Substitutions in a minibinder against ribosomal protein bS20

The target was small ribosomal subunit protein bS20 from Mesomycoplasma hyopneumoniae.

Target sequence: MANIKSKIKSITKMQKARAKNNAIKSRVKTAIKKAKIAISTDASNKSDLIAKAHSEISKAKSKGVFHKNKANRKISRLNLFANTYTTPAQ

Starting binder sequence: PSYEEARLIKSLSADDRARIAAFLTEELGRPGPTVESVAEATIRRFPEIFASPAMRRAIRAQVRLIMADD

The predicted pose of the binder on its target:
Amino acid sequence: MANIKSKIKSITKMQKARAKNNAIKSRVKTAIKKAKIAISTDASNKSDLIAKAHSEISKAKSKGVFHKNKANRKISRLNLFANTYTTPAQ
Amino acid sequence: PSYEEARLIKSLSADDRARIAAFLTEELGRPGPTVESVAEATIRRFPEIFASPAMRRAIRAQVRLIMADD
């Protein structure tokens, strides 16, 4: 029979893990938005921000926050977004 | 955005594009942004740039695409 202190410790550990995963997801979301802004405004730092977004997505995948399919989809969609603002399909 | 809308944004000076990028970064970092709230705030912030209806359409289309979730 688990005592009350053991259950409280388990709940606290789960809450801390959830907060860490949410922070990782938030960093990915922010990095993608910053990259999209830089792409759409043709900023001089767009390549750096695209690379940063790819890195954050890959880190989230490595930490198990995203399944590989979700991480690959996020990378692919960002790259397609970038193509919208580069050389036209001419 | 359409090819024409993207071209209109690229036609702005590098300084104006940088100012818009910085403003969008701030607005999208706030809680509860919507396409309309961000676009309207951007238009109000840079009224000389967005005096033209075509530029207003371009920034609204741009914000919509930036905010589109996967």

All structures were predicted, and every binding outcome was computed from them rather than measured.

The first variant, D15S/F23M, changed two residues in the binder's second helix, neither in steady contact with the target. Predicted binding was unchanged. The new side chains made no lasting contact either, which probably explained the result, and the starting design remained the running best.

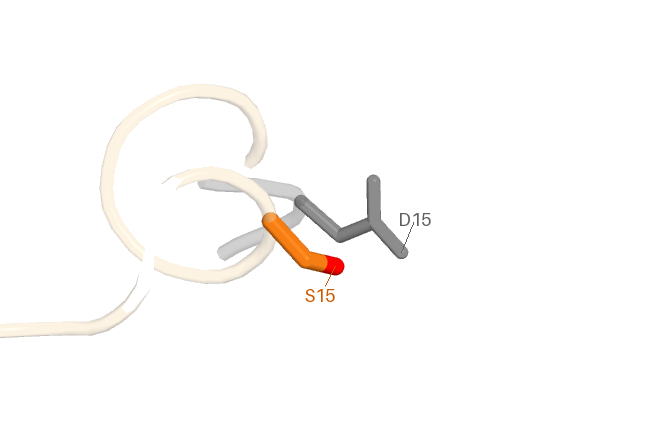
The site of D15S, with no target residue near enough to draw; close-ups show the old side chain in gray, the new one in orange and target residues in blue. Dashes in these pictures mark polar contacts in a single prediction; some don't hold up in repeat predictions, and the text doesn't count them.

K10E replaced a first-helix lysine that lay against target Y85 and hydrogen-bonded to its backbone. Computed binding went up, and the variant became the running best. E10 only grazed Y85, but the helix's other contacts shifted: binder P1 and A6 no longer rested on Y85, binder Y3 settled against target T84 and Y85, and binder R7 took over the backbone hydrogen bond. The gain may have come from this rearrangement, or from placing less positive charge near a basic target.

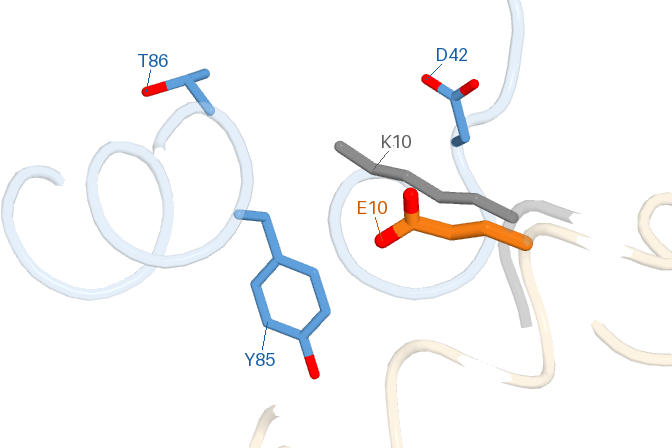
K10E beside target D42, Y85 and T86.

T25V/D69P altered a second-helix threonine that brushed target K34 and I37, and a loop aspartate that brushed target R77. The pair was predicted to be advantageous and was carried forward. V25 packed against K34 and I37, while P69 stayed marginal, and a backbone hydrogen bond from binder D70 moved from target K74 to R77. Better nonpolar packing or a stiffer tail could each have helped, but their effects were not separated.

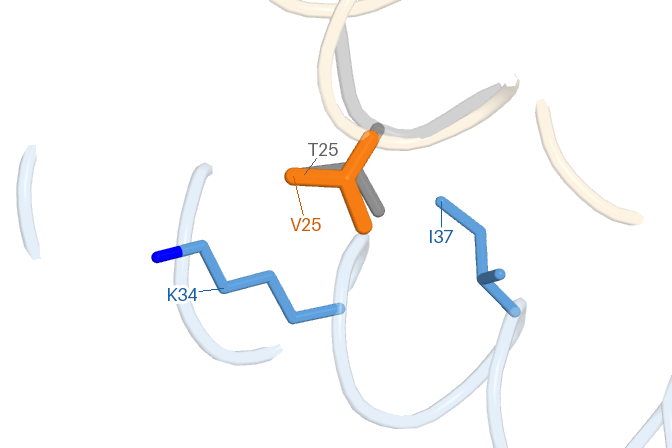
T25V with target K34 and I37.

In R64A/D70Q, the fifth-helix arginine had no steady partner, whereas the terminal aspartate touched target I32, formed a salt bridge with K36 and made a backbone hydrogen bond to R77. Computed binding held level, so the running best was retained. A64 stayed out of contact. Q70 lay against target I32, K36 and R77 and bonded through its backbone to K74, perhaps offsetting the lost salt bridge.

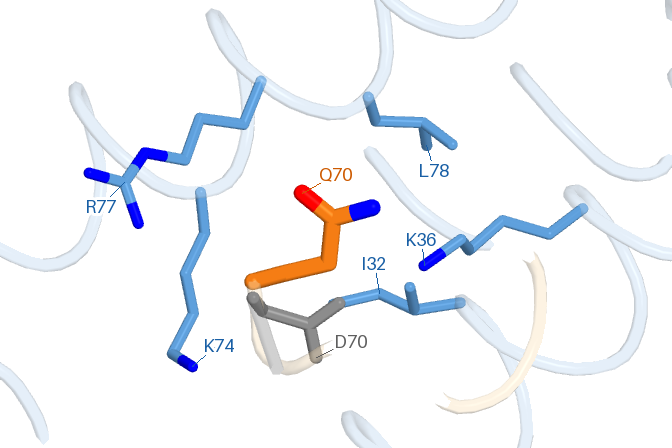
D70Q among target I32, K36, K74, R77 and L78.

A6E put a charge in the first helix, where alanine had only skimmed target Y85. Predicted binding was reduced. E6 was just as peripheral, and although binder I9 gained contact with target T41, binder R7 lost its hydrogen bond to target T84 and binder R17 its salt bridge to target D42. The larger side chain may have nudged the helix out of position.

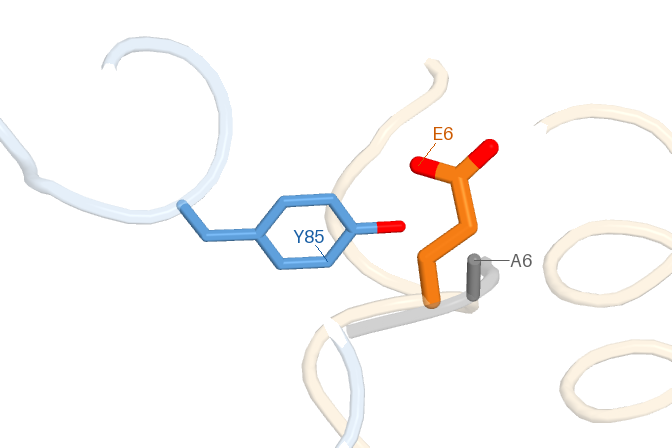
A6E next to target Y85.

I20H/I66E replaced two isoleucines. Binder I20 lightly touched target T41, while I66, in the fifth helix, packed against target K36 and I37 and made a backbone hydrogen bond to K36. Computed binding went down sharply. The binder adopted a different pose, with H20 hydrogen-bonded to target Y85, and E66 paired with target K36 and resting on F81. These contacts apparently did not make up for the original nonpolar fit, though neither substitution could be blamed alone.

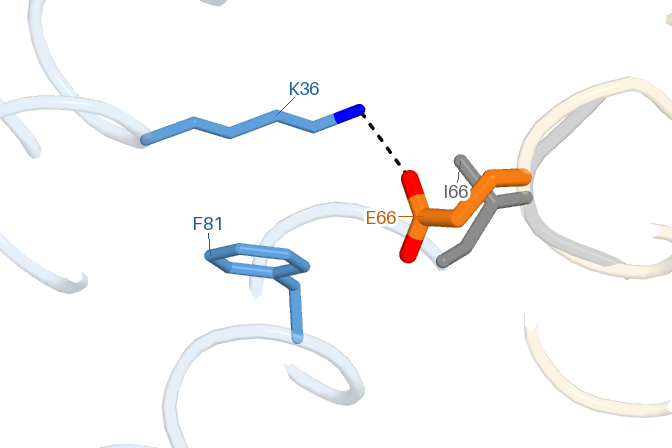
I66E with target K36 and F81, the earlier binder superimposed on the variant.

R17Q/I66A shortened the same isoleucine and replaced a second-helix arginine that lay on target T41, hydrogen-bonded to its backbone and formed a salt bridge with D42. This was predicted to be severely damaging. The binder could no longer be placed reliably on the target, possibly because two anchors had been weakened at once.

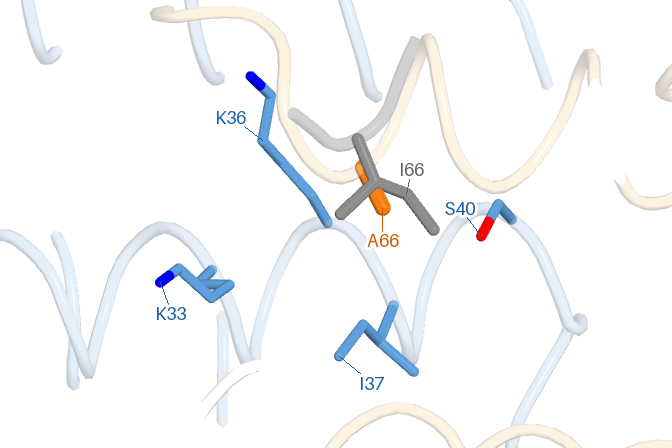
I66A overlaid on the running best's pose, with target K33, K36, I37 and S40.

R7M exchanged a first-helix arginine that hydrogen-bonded to the backbone of target T84, Y85 and T87 and leaned on Y85 and A89. Computed binding went down. Methionine kept only the packing against Y85. Its side chain cannot donate hydrogen bonds to backbone carbonyls, which was the likely cost.

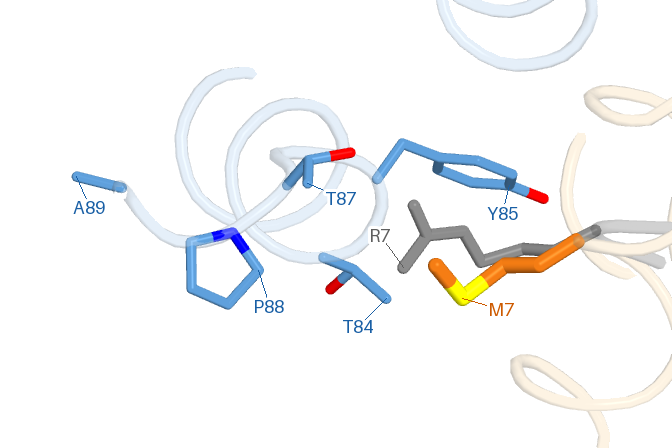
R7M alongside target T84, Y85, T87, P88 and A89.

Y3H/E10I changed two first-helix residues, the tyrosine resting on target T84 and the glutamate at the edge of target Y85. The combination was predicted to be tolerated, with no gain, and was not kept. H3 still met T84, and I10 packed against target D42 and Y85. Either the added contact mattered little or the two substitutions cancelled out.

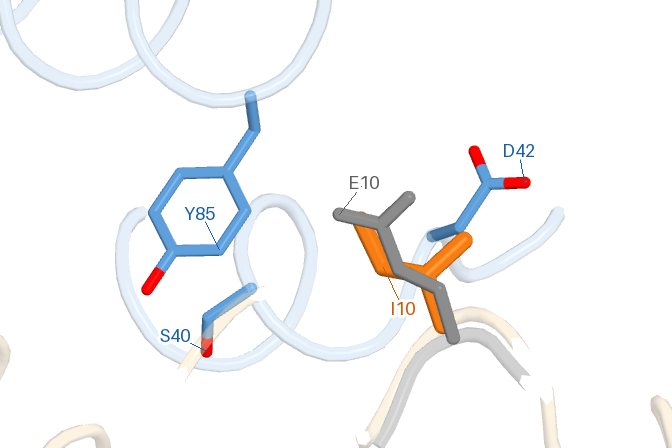
E10I near target S40, D42 and Y85.

R7I/I20N removed the arginine bonded to the backbone of target T84, Y85 and T87, along with the isoleucine that grazed target T41. Predicted binding was greatly reduced, and no dependable complex emerged. Losing the arginine's hydrogen bonds probably contributed, as with R7M, while the steeper fall could have reflected either the branched I7 or the polar N20.

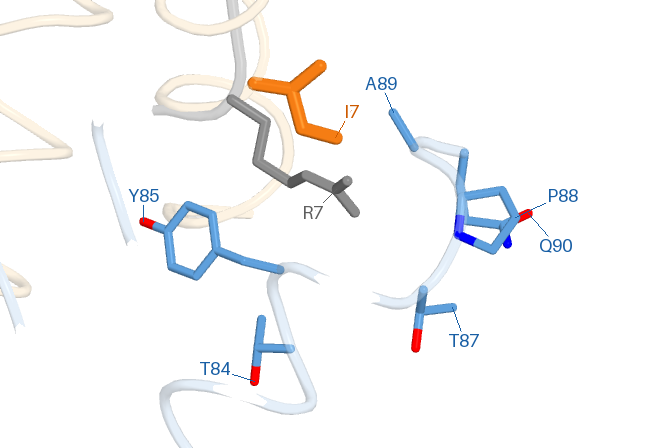
R7I overlaid on the running best's pose, with target T84, Y85, T87, P88, A89 and Q90.

V25Q put a longer, polar side chain in place of the valine lying against target K34 and I37. It was predicted to be damaging. Q25 kept both contacts and even added a hydrogen bond to the K34 backbone, so the local contacts did not explain the decline. Farther away, binder R7 lost its bond to the backbone of target Y85, which may have mattered more.

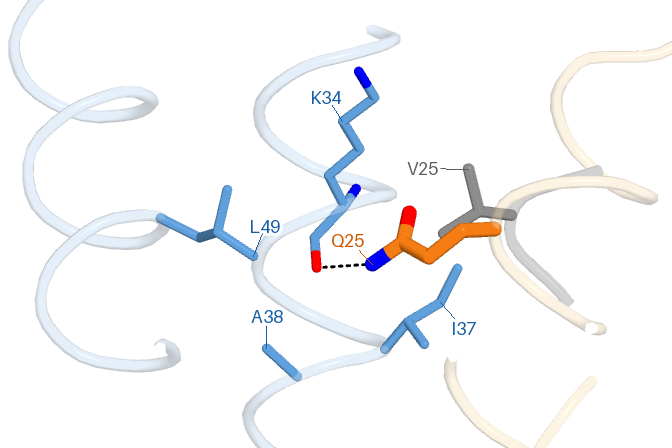
V25Q with target K34, I37, A38 and L49.

L28E introduced an acid where a second-helix leucine had packed against target K33 and I37. Computed binding dropped steeply, leaving no trustworthy bound arrangement. Although a nearby lysine might seem to invite glutamate, this site probably needed a nonpolar partner for I37 and the hydrocarbon stem of K33.

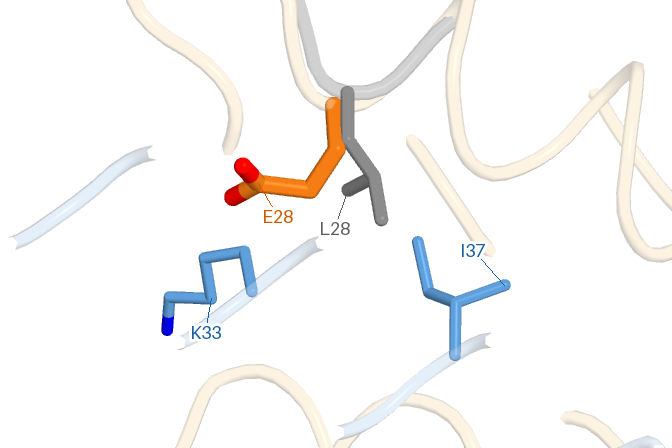
L28E beside target K33 and I37.

Q62T/I66H altered two fifth-helix residues, the glutamine that touched and hydrogen-bonded to target S40 and the isoleucine on target K36 and I37. Predicted binding was heavily reduced, and the binder's placement became uncertain. Like the other I66 variants, this suggested a need for nonpolar bulk there, although each also carried a second substitution.

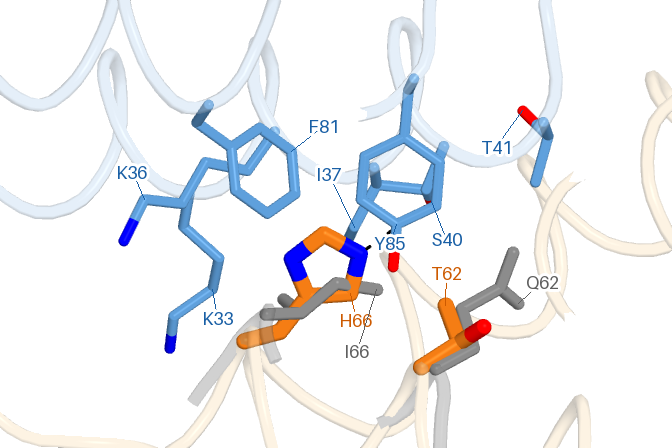
Q62T/I66H with target K33, K36, I37, S40, T41, F81 and Y85.

E10L/Q62M replaced the glutamate skimming target Y85 and the glutamine bonded to target S40. Predicted binding was improved, making this the running best. L10 packed against target T41, D42 and Y85, and M62 against S40 and T41. Binder Y3 also reached target F81, and binder R7 reached target P88. The broader nonpolar contact seemingly outweighed the loss of the S40 hydrogen bonds, R7's bond to target T87 and binder R17's salt bridge to D42. Neither substitution was tested alone.

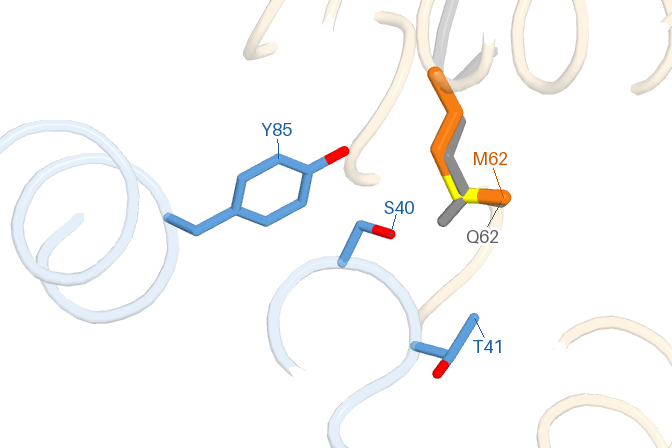
Q62M beside target S40, T41 and Y85.

R17L replaced the arginine that still lay on target T41 and hydrogen-bonded to its backbone. Computed binding went far down, and no convincing pose was found. Since the salt bridge to target D42 was already gone, the arginine's value probably lay in its reach and its bond to the backbone.

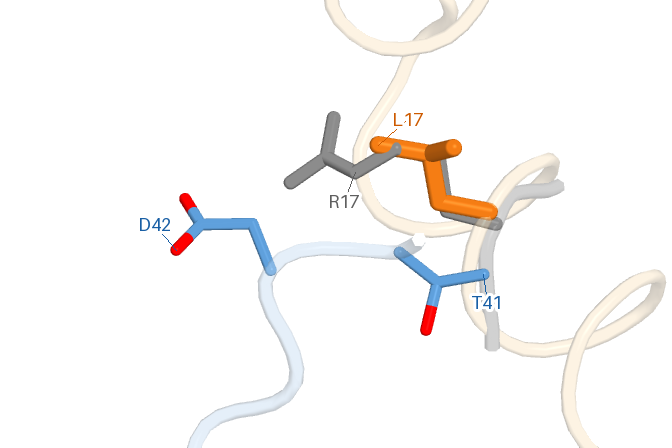
R17L with target T41 and D42.

D70Q was then tried alone, removing the aspartate that touched target I32, paired with K36 and made a backbone hydrogen bond to R77. Predicted binding was reduced. Q70 lay against all three without either polar link, and binder Y3 lost contact with target F81, T84 and Y85. The same substitution had been tolerated alongside R64A, when Q70 bonded to target K74, so its cost seemed to depend on the surrounding design.

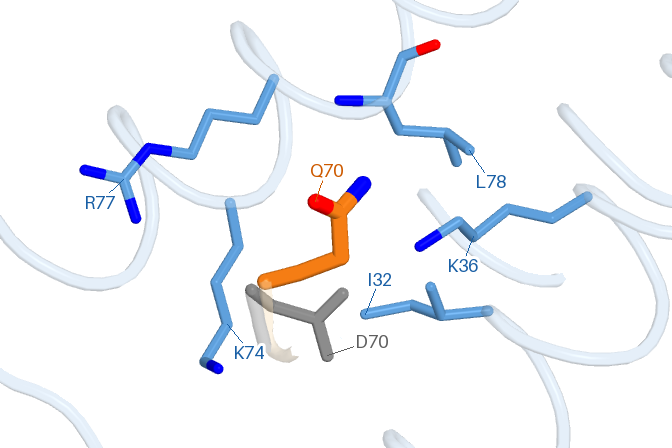
D70Q with target I32, K36, K74, R77 and L78.

M62A/D70Q replaced that aspartate again and trimmed the methionine resting on target S40 and T41. Computed binding went down. A62 only brushed target Y85, Q70 kept the backbone bond to target R77 but lacked the salt bridge, and binder Y3 again lost its packing. Since D70Q alone had also lowered predicted binding, the share due to M62A was unclear.

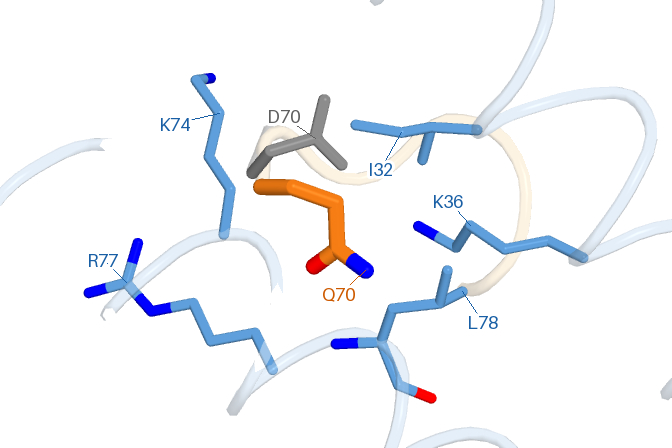
D70Q in the M62A/D70Q variant, with target I32, K36, K74, R77 and L78.

The best design overall came from the E10L/Q62M variant and carried K10L/T25V/Q62M/D69P relative to the start. Its predicted binding was greatly improved over the starting design, and its interface was modelled with confidence.

Best binder sequence: PSYEEARLILSLSADDRARIAAFLVEELGRPGPTVESVAEATIRRFPEIFASPAMRRAIRAMVRLIMAPD

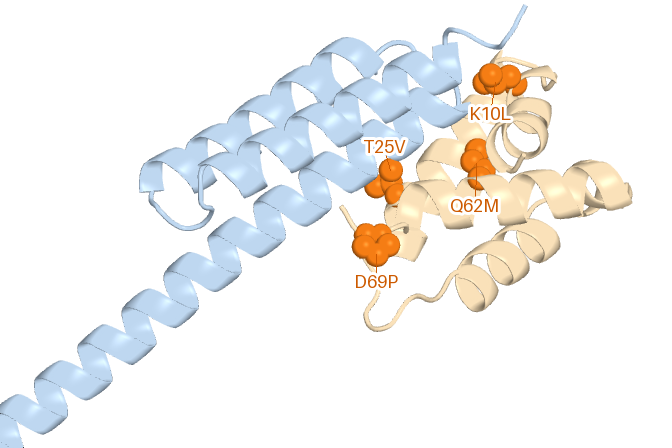
The whole complex, with the target in pale blue, the binder in pale orange and side chains that differ from the start as orange spheres.

The predictions favored nonpolar side chains along the target helix from K33 to T41. Binder L24, L28 and I66 covered target I37, while binder A21, L10 and M62 gathered around target T41, the last two having helped as a pair. Valine was preferred to glutamine at binder position 25. Arginines were favored at binder positions 7 and 17, where they donated hydrogen bonds to the target backbone at T84 and Y85 and at T41, respectively. Binder Y3 supplied an aromatic ring against target F81, T84 and Y85, though histidine was tolerated in one pairing. Target K36 was held by the backbones of binder L65, I66 and A68 and by the acid of D70, which the best design preferred to glutamine. The predictions argued against replacing either arginine, putting glutamate at binder position 6 or 28 and, on the evidence of paired substitutions only, making position 66 small or polar.